A histidine on a strand, just ahead of a short glycine-arginine-threonine loop, was the most distinctive residue of this site on a PaaI family thioesterase from Achromobacter insolitus. The binder was a nanobody, numbered here sequentially along its chain. All structures and outcomes were computed rather than measured, with the effect of each substitution inferred from a prediction of the complex.

Target sequence: MLRSSEIIDRLIERQRGTLPDTFGVRPLSIAEGRMSMEMTVASWMMAPNGYLHAATQVMLADTCAGYATMAHLPDGAKGFTTLELKSNFLGTAKEGVLTVEAVAEHMGRTTQIWSATVMDANGRKLSLFRCSQIILW

Starting nanobody: QVQLVESGGGLVQAGGSLRLSCAASGSTGKPIFGGWYRQAPGKERELVAAIVESSTGTYYADSVKGRFTISRDNAKNTVYLQMNSLKPEDTAVYYCAAEYEYSSDSYWGQGTQVTVSS

Backbone model:
């Protein structure tokens, strides 16, 4: 595995002009079986009811798991596709920095399973996320 | 160690049906992945169908959607592929693969031939 800083630089460049870039996603670190990122909540991310749109947390967590999968692809793999994901919401935030940490639950040659936790600036859990990735060969 | 044994292949006329079984023997952890791949002569092996953790997490290649159904019987440690409305282009050797909790190893069967005549 390349050094974390090199992988992070590649992810930042790859995300240019994409949805994570538009949301201001900032990859932070990657290590064996782990990935972390952050973003800053902006007013345009609110749902019509005035609270943070739930999909914002899902986007952050799904992006983190996807970047983690890319960095942990087995040699020779062509990529991956997300088969399913689920989030359970525990809280929200109207401002400030959100962080996400993804942890590998299973890393096989055909399947990867990742969990991720989205947190507010005080470290309070806002959602629990899990997804299944099918590795393409 | 885990061994996978496929069964249910054979010769069938176009429009017919077959049900493939993949029985796992040996000491396994909780199943994470069960899948069916196929390889026709001169082609690369392709993923046909997969089931991940839950019976609702399923994947199908576009060429088989609506015709094939994957399922798992955890009590029998067996993954099934129900193949309906078979076409000559479904002719291939079908391989099952599995992955289990707490292991990065993938296990593969020996393959079973499916031949669909026109």
């Amino acid at each position: 595995m390349l050094r974390s800083s090199e992988i992070i630089d590649r992810l930042i460049e790859r995300q240019r002009g994409t949805l994570p870039d538009t949301f201001g996603v900032r990859p932070l670190s990657i290590a064996e079986g782990r990935m972390s990122m952050e973003m800053t909540v902006a007013s345009w991310m609110m749902a019509p009811n005035g609270y943070l749109h739930a999909a914002t947390q899902v986007m952050l967590a799904d992006t983190c798991a996807g970047y983690a999968t890319m960095a942990h692809l087995p040699d020779g793999a062509k990529g991956f596709t997300t088969l399913e994901l689920k989030s359970n919401f525990l809280g929200t935030a109207k401002e400030g920095v959100l962080t996400v940490e993804a942890v590998a639950e299973h890393m096989g040659r055909t399947t990867q399973i990742w969990s991720a936790t989205v947190m507010d600036a005080n470290g309070r859990k806002l959602s629990l996320f899990r997804c299944s990735q099918i590795i393409l060969w | 160690q885990v061994q996978l044994v496929e069964s249910g292949g054979g010769l069938v006329q176009a429009g017919g049906s077959l049900r493939l079984s993949c029985a796992a023997s040996g000491s396994t952890g909780k199943p994470i992945f069960g899948g069916w791949y196929r390889q026709a002569p001169g082609k690369e092996r392709e993923l046909v169908a997969a089931i991940v953790e839950s019976s609702t997490g399923t994947y199908y290649a576009d060429s088989v959607k609506g015709r094939f159904t994957i399922s798992r019987d955890n009590a029998k440690n067996t993954v099934y592929l129900q193949m309906n409305s078979l076409k000559p282009e479904d002719t291939a050797v079908y391989y099952c693969a599995a992955e289990y909790e707490y292991s990065s190893d993938s296990y593969w069967g020996q393959g079973t031939q499916v031949t669909v005549s026109s």

In the starting model, the binder's Glu99 in CDR3 hydrogen-bonded to the target's His106 and the adjoining loop. In CDR1, Ile32 lay against His106, and Phe33 against the target's Thr110, Thr111 and Ile134. In CDR2, Val52 rested on the target's Leu83, and Glu53 formed a salt bridge with its Arg130. Each candidate was built on the best design so far, called the incumbent.

## Candidate 1: positions 54, 59 and 103

As a variant of the incumbent, p.Ser54Met + p.Tyr59Lys + p.Ser103Asn was predicted to be a weaker binder. The original residues had only grazed the target: Ser54 and Tyr59 of CDR2 at Glu84 and Leu83, respectively, and Ser103 of CDR3 at His106. The candidate could not be placed reliably, and no single substitution could be blamed. The starting design stayed.

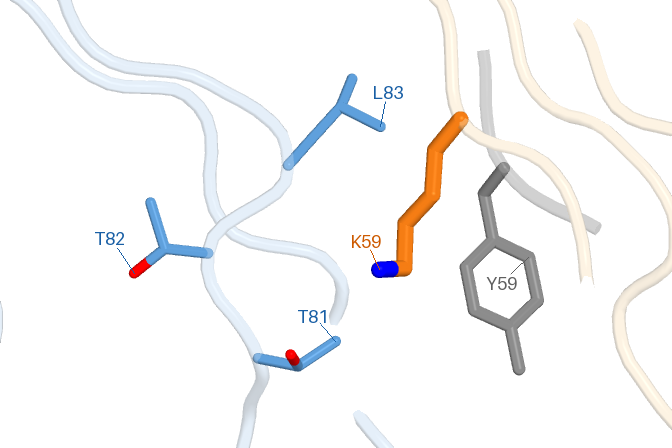
The p.Tyr59Lys substitution near the target's Thr81, Thr82 and Leu83, with the old side chain gray, the new one orange and target residues blue. Here and below, any dashes link polar atoms that lie close in one sampled model; the description keeps to bonds found in a majority of the models.

## Candidate 2: position 99

Relative to the incumbent, p.Glu99Thr probably bound worse, according to the prediction, and was dropped. Glu99 had hydrogen-bonded to the target's His106 and Thr110 and to the backbone of Arg109 and Thr110, while lying against Gly108 and Thr110. With threonine, no dependable binding geometry emerged. A short, neutral side chain presumably could not replace a carboxylate reaching several hydrogen-bond donors at once.

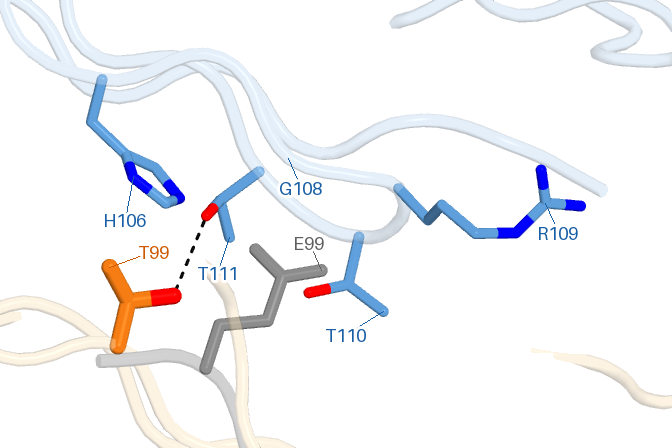
The p.Glu99Thr substitution beside the target's His106 and residues Gly108 to Thr111.

## Candidate 3: positions 54, 57 and 103

The combination p.Ser54Leu + p.Gly57Asp + p.Ser103Arg made the predicted interaction weaker than the incumbent's. Gly57 in CDR2 had brushed the target's Leu83 and Glu84, and both serines were similarly peripheral. All the replacements added bulk and two added charge, but the modelled complex was too uncertain to show which mattered. The incumbent was kept.

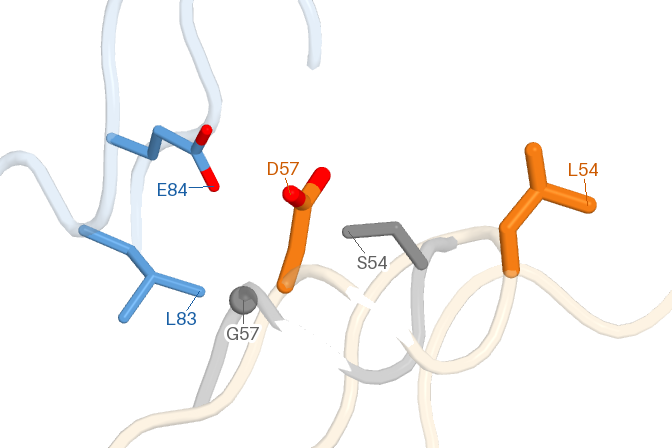
The p.Gly57Asp and p.Ser54Leu substitutions near the target's Leu83 and Glu84.

## Candidate 4: position 59

The modelled interface after p.Tyr59Gln was plausibly less stable, so the incumbent remained. Tyr59 had made only glancing contact with the target's Leu83, yet the glutamine variant found no convincing position on the target. That contact alone did not explain the loss, although glutamine did give up a broad aromatic surface.

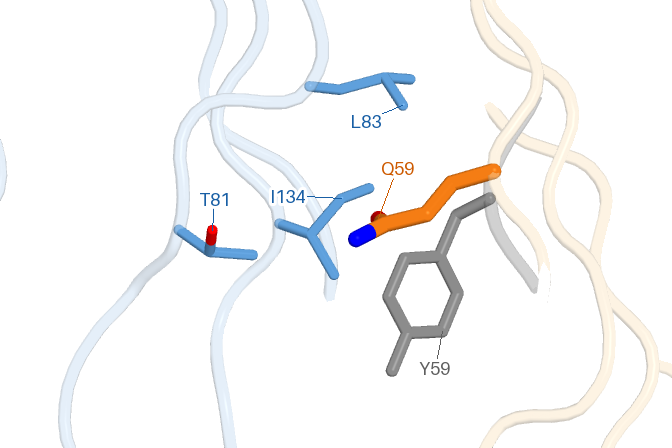
The p.Tyr59Gln substitution with the target's Thr81, Leu83 and Ile134.

## Candidate 5: position 59

The p.Tyr59Asp variant was expected to bind more weakly than the incumbent and was set aside. It put a short, charged side chain where the ring had skimmed the target's Leu83, and its placement was unresolved. A carboxylate is a poor partner for leucine, but neutral glutamine had also lost, so charge was unlikely to be the whole reason.

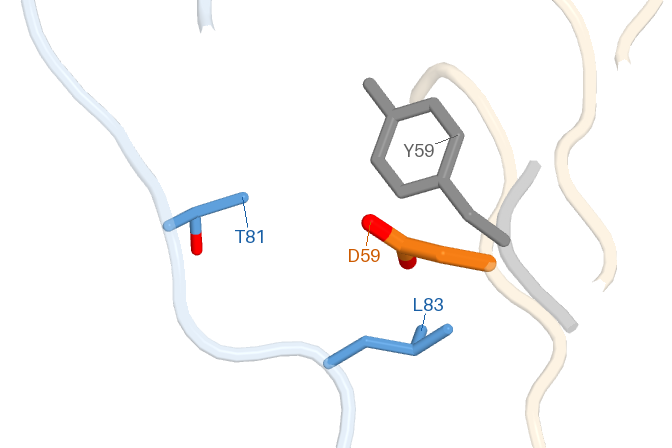
The p.Tyr59Asp substitution near the target's Thr81 and Leu83.

## Candidate 6: position 59

In the prediction, p.Tyr59His probably bound worse than the incumbent. Histidine kept an aromatic ring near the target's Leu83, though a smaller and more polar one, and gave no trustworthy complex. Together, the substitutions here suggested that tyrosine's size and hydrophobic face mattered more than its light contact implied. Tyr59 stayed.

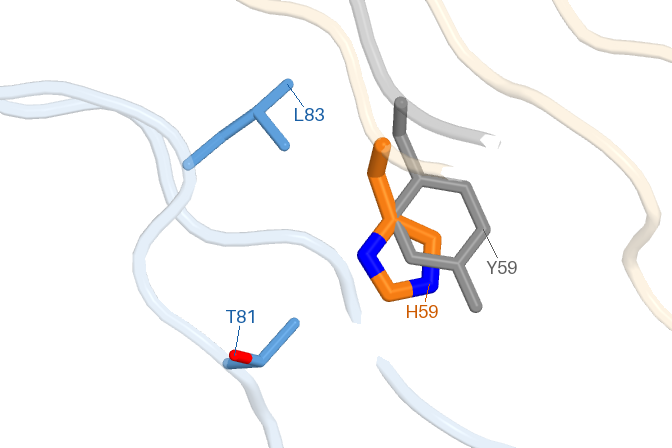
The p.Tyr59His substitution alongside the target's Thr81 and Leu83.

## Candidate 7: position 32

Relative to the incumbent, p.Ile32Val made the computed interaction neither stronger nor weaker. Valine preserved isoleucine's packing on the target's His106 and also met Thr111 and Ile113. Elsewhere, the binder's Glu53 settled against Ile113 and its Thr56 hydrogen-bonded to the target's Glu84. The added contacts brought no clear gain, and either branched hydrophobic residue appeared adequate. Ile32 was retained.

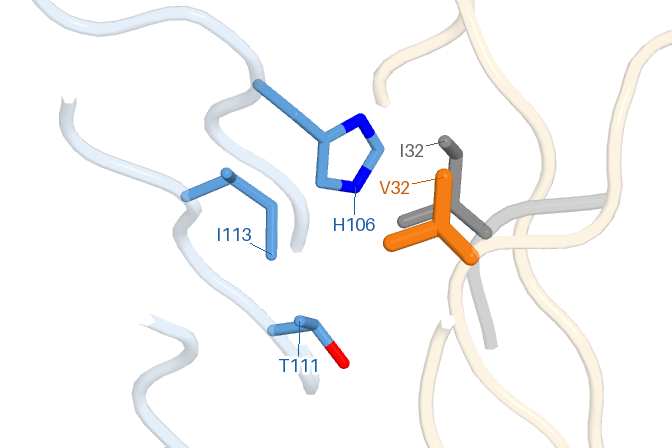
The p.Ile32Val substitution with the target's His106, Thr111 and Ile113.

## Candidate 8: positions 58, 99 and 103

After p.Thr58Ile + p.Glu99Gln + p.Ser103Tyr, the predicted interface was plausibly less stable, and the incumbent stood. Thr58 in CDR2 had just reached the target's Leu83, and Ser103 its His106. Glutamine kept the length of Glu99 but exchanged a charged acceptor oxygen for a donor group, which might suit the loop's backbone poorly. With no reliable model and two accompanying substitutions, that remained conjecture.

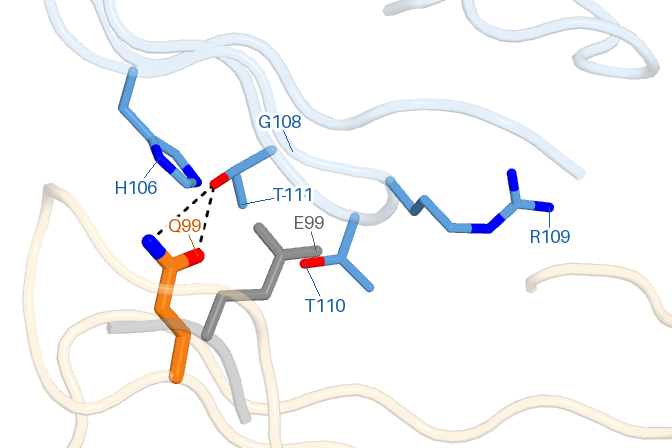
The p.Glu99Gln substitution beside the target's His106, Gly108, Arg109, Thr110 and Thr111.

## Candidate 9: position 57

As a variant of the incumbent, p.Gly57Asp was predicted to be a stronger binder, and it became the new incumbent. Where glycine had skimmed the target's Leu83 and Glu84, aspartate brought a negative charge close to that of Glu84. Like charges repel, so the contacts did not explain the gain; replacing flexible glycine may have steadied CDR2. The result also suggested that the loss in candidate 3 involved its other substitutions, alone or in combination with this one.

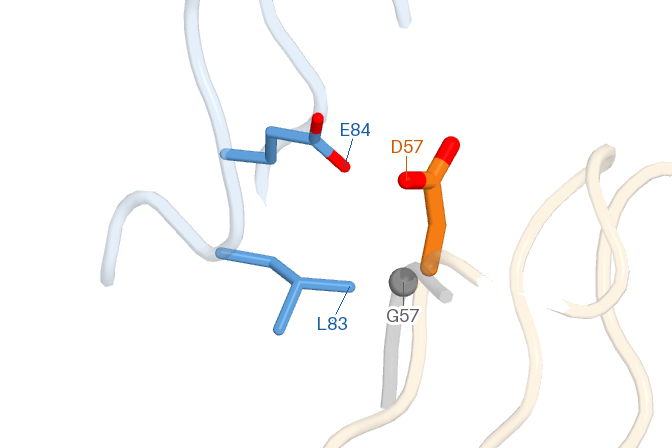
The p.Gly57Asp substitution near the target's Leu83 and Glu84.

## Candidate 10: positions 33, 99 and 103

Against the incumbent, now carrying Asp57, p.Phe33Thr + p.Glu99Ser + p.Ser103Gln probably bound far worse, as modelled. It removed the ring that had lain on the target's Thr110 and Thr111 and the carboxylate bonded to His106 and the loop, besides altering peripheral Ser103. No credible complex resulted. Shortening both side chains that met Thr110 was a plausible cause, but their shares could not be separated. Nothing was carried forward.

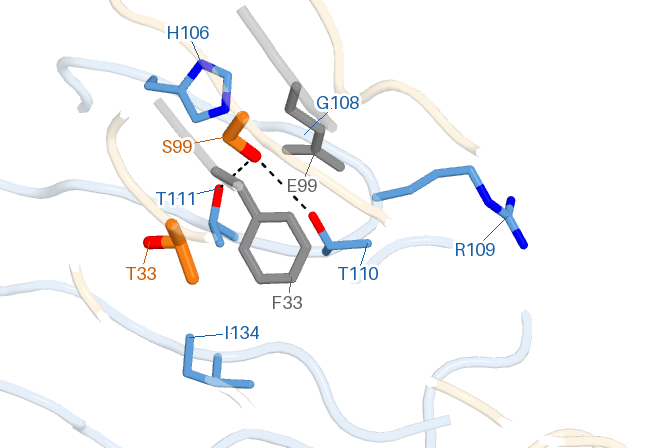
The p.Glu99Ser and p.Phe33Thr substitutions with the target's His106, residues Gly108 to Thr111, and Ile134.

## Candidate 11: position 106

Relative to the incumbent, p.Ser106Pro made the predicted interaction much stronger and was adopted. The binder's Ser106 in CDR3 had hardly reached the target's Arg109 and Thr110, whereas proline packed against both. The binder's Ile32 and Glu53 also gained contact with the target's Ile113, and Val52 with Ile134, while Phe33 lost Thr111. Proline offers a nonpolar ring and restricts the backbone, so it may have both covered the target's loop and held CDR3 in a suitable shape.

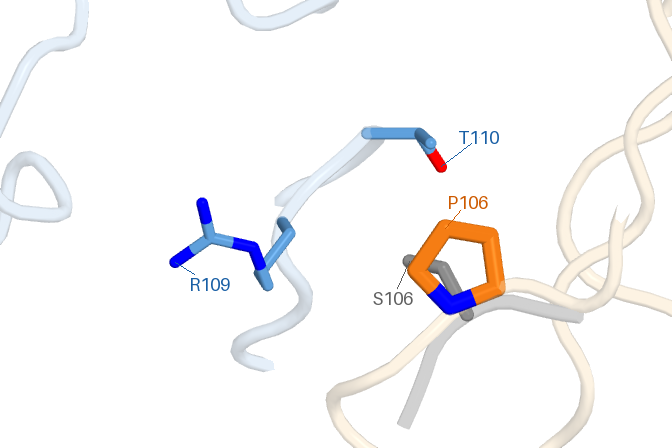
The p.Ser106Pro substitution beside the target's Arg109 and Thr110.

## Candidate 12: position 99

The computed interface after p.Glu99Leu was plausibly far less stable than that of the Pro106 incumbent, which was kept. Glu99 had still been hydrogen-bonding to the target's His106, Thr110 and loop backbone, and packing on His106, Gly108 and Thr110. The leucine variant had no well-defined placement. Leucine offers comparable bulk but no side-chain hydrogen bonds, so merely filling this space appeared insufficient.

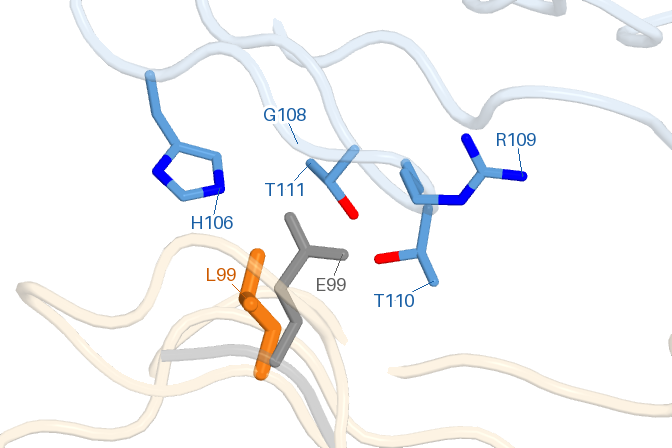
The p.Glu99Leu variant laid onto the earlier design's pose, with the target's His106 and residues Gly108 to Thr111.

## Candidate 13: positions 33, 52 and 57

The variant p.Phe33Leu + p.Val52Leu + p.Asp57Ala was expected to be a stronger binder than the incumbent, and all three substitutions were carried forward. Leu33 packed on the target's Thr110 and Thr111, where phenylalanine had by then reached only Thr110. Leu52 kept valine's contact with Leu83 and exchanged Ile134 for Glu84. Ala57 rested on Leu83, whereas aspartate had pressed against the like-charged Glu84.

The binder's framework joined in: Tyr37 hydrogen-bonded to the target's Thr110 and packed on Trp137, and Leu47 met Thr110. Meanwhile, the binder's Ile32 lost the target's Thr111 and Ile113, and its Glu44 lost a salt bridge to Lys78. Better nonpolar fit and relief of repulsion were reasonable explanations, but no substitution could be credited alone.

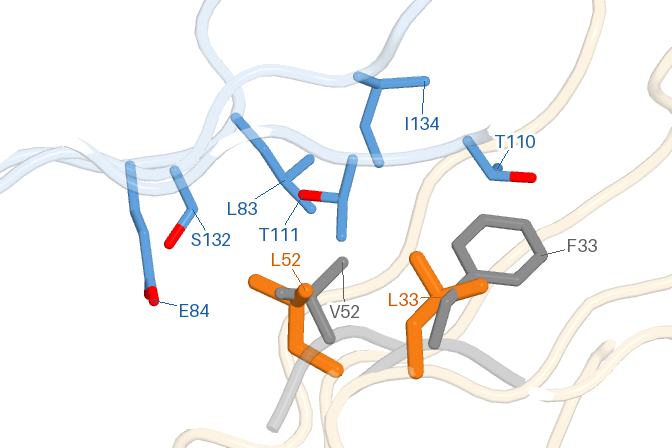
The p.Val52Leu and p.Phe33Leu substitutions with the target's Leu83, Glu84, Thr110, Thr111, Ser132 and Ile134.

## Candidate 14: positions 33, 57 and 99

Relative to the new incumbent, p.Leu33His + p.Ala57Ser + p.Glu99Gly probably bound far worse, by the prediction, and was discarded. Polar groups replaced the nonpolar ones lying on the target's Thr110, Thr111 and Leu83, and glycine removed the side chain bonded to His106 and the loop. The complex could not be modelled with confidence. Earlier single substitutions made the loss of Glu99 a likely contributor, without clearing the other two.

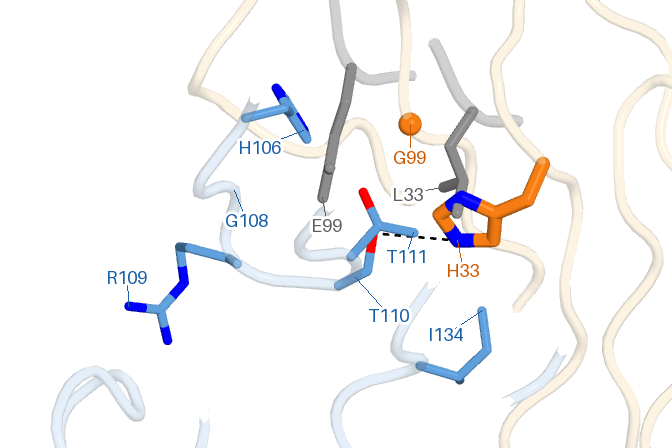
The p.Glu99Gly and p.Leu33His substitutions near the target's His106, residues Gly108 to Thr111, and Ile134.

## Candidate 15: position 57

The p.Ala57Trp substitution made the predicted interaction much weaker, leaving the incumbent in place. Alanine's methyl group had sat against the target's Leu83, while the tryptophan variant gave no reliable arrangement. Glycine, aspartate and alanine had all been accommodated here, so the large indole probably lacked room.

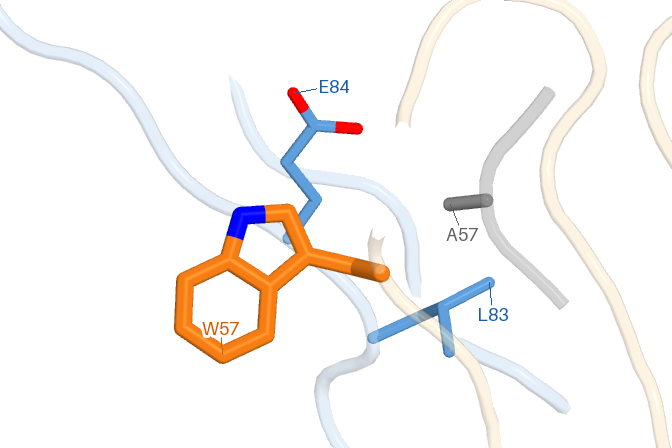
The p.Ala57Trp substitution beside the target's Leu83 and Glu84.

## Candidate 16: position 103

The modelled interface after p.Ser103Asp was plausibly as stable as before. Like serine, aspartate only skimmed the target's His106, and the added charge apparently found no useful partner at this edge of the interface. Ser103 was kept.

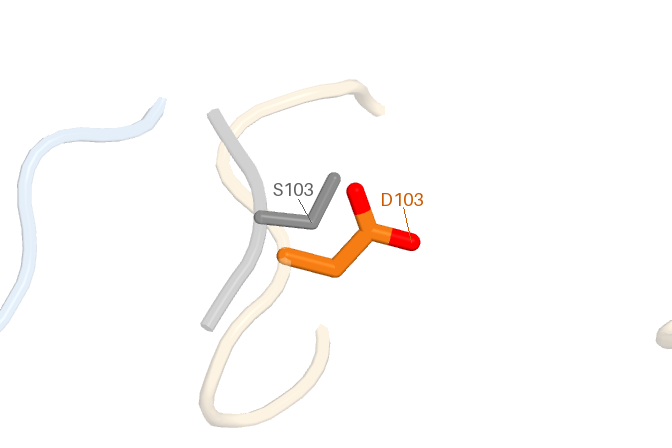
The p.Ser103Asp substitution, with no target residue close enough to be drawn.

## What the predictions favored

The best design was candidate 13, which differed from the start by p.Phe33Leu + p.Val52Leu + p.Gly57Ala + p.Ser106Pro. It was predicted to bind far better than the starting nanobody, with a confidently modelled interface.

Final nanobody: QVQLVESGGGLVQAGGSLRLSCAASGSTGKPILGGWYRQAPGKERELVAAILESSTATYYADSVKGRFTISRDNAKNTVYLQMNSLKPEDTAVYYCAAEYEYSSDPYWGQGTQVTVSS

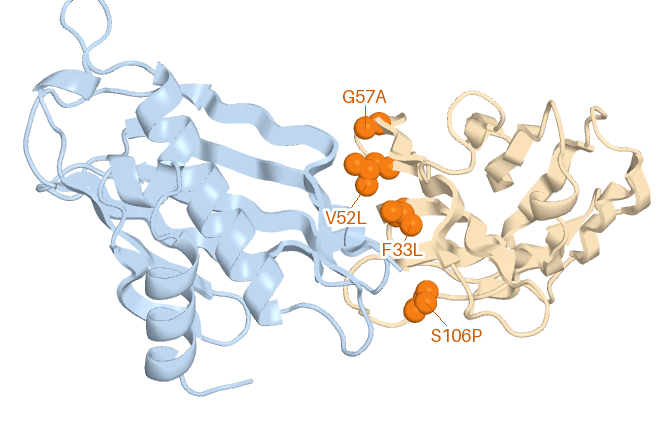
The whole final complex, with the target pale blue, the binder pale orange and the side chains that differ from the start as orange spheres.

At the target's His106 and the Gly108 to Thr110 loop, the predictions favored a glutamate at binder position 99, long enough to accept hydrogen bonds from both side chains and backbone. Every candidate that replaced it fared worse. Around it they favored nonpolar packing: isoleucine or valine at 32 against His106, Leu33 against Thr110 and Thr111, and Pro106 against Arg109. The framework extended this patch, with the binder's Tyr37 and Leu47 meeting the target's Thr110 and Trp137, and its Trp108 lying on Arg109.

Along the target's Leu83 and Glu84, the favored design offered Leu52, a small residue at 57 and a hydrogen bond from Ser55 to Glu84, although the leucines at 33 and 52 and Ala57 were supported only as a group. Its Tyr59, initially peripheral, packed on the target's Thr81, Ile134 and Leu136. The predictions argued against removing the carboxylate at 99, putting smaller polar residues at 59, or crowding position 57 with a bulky ring.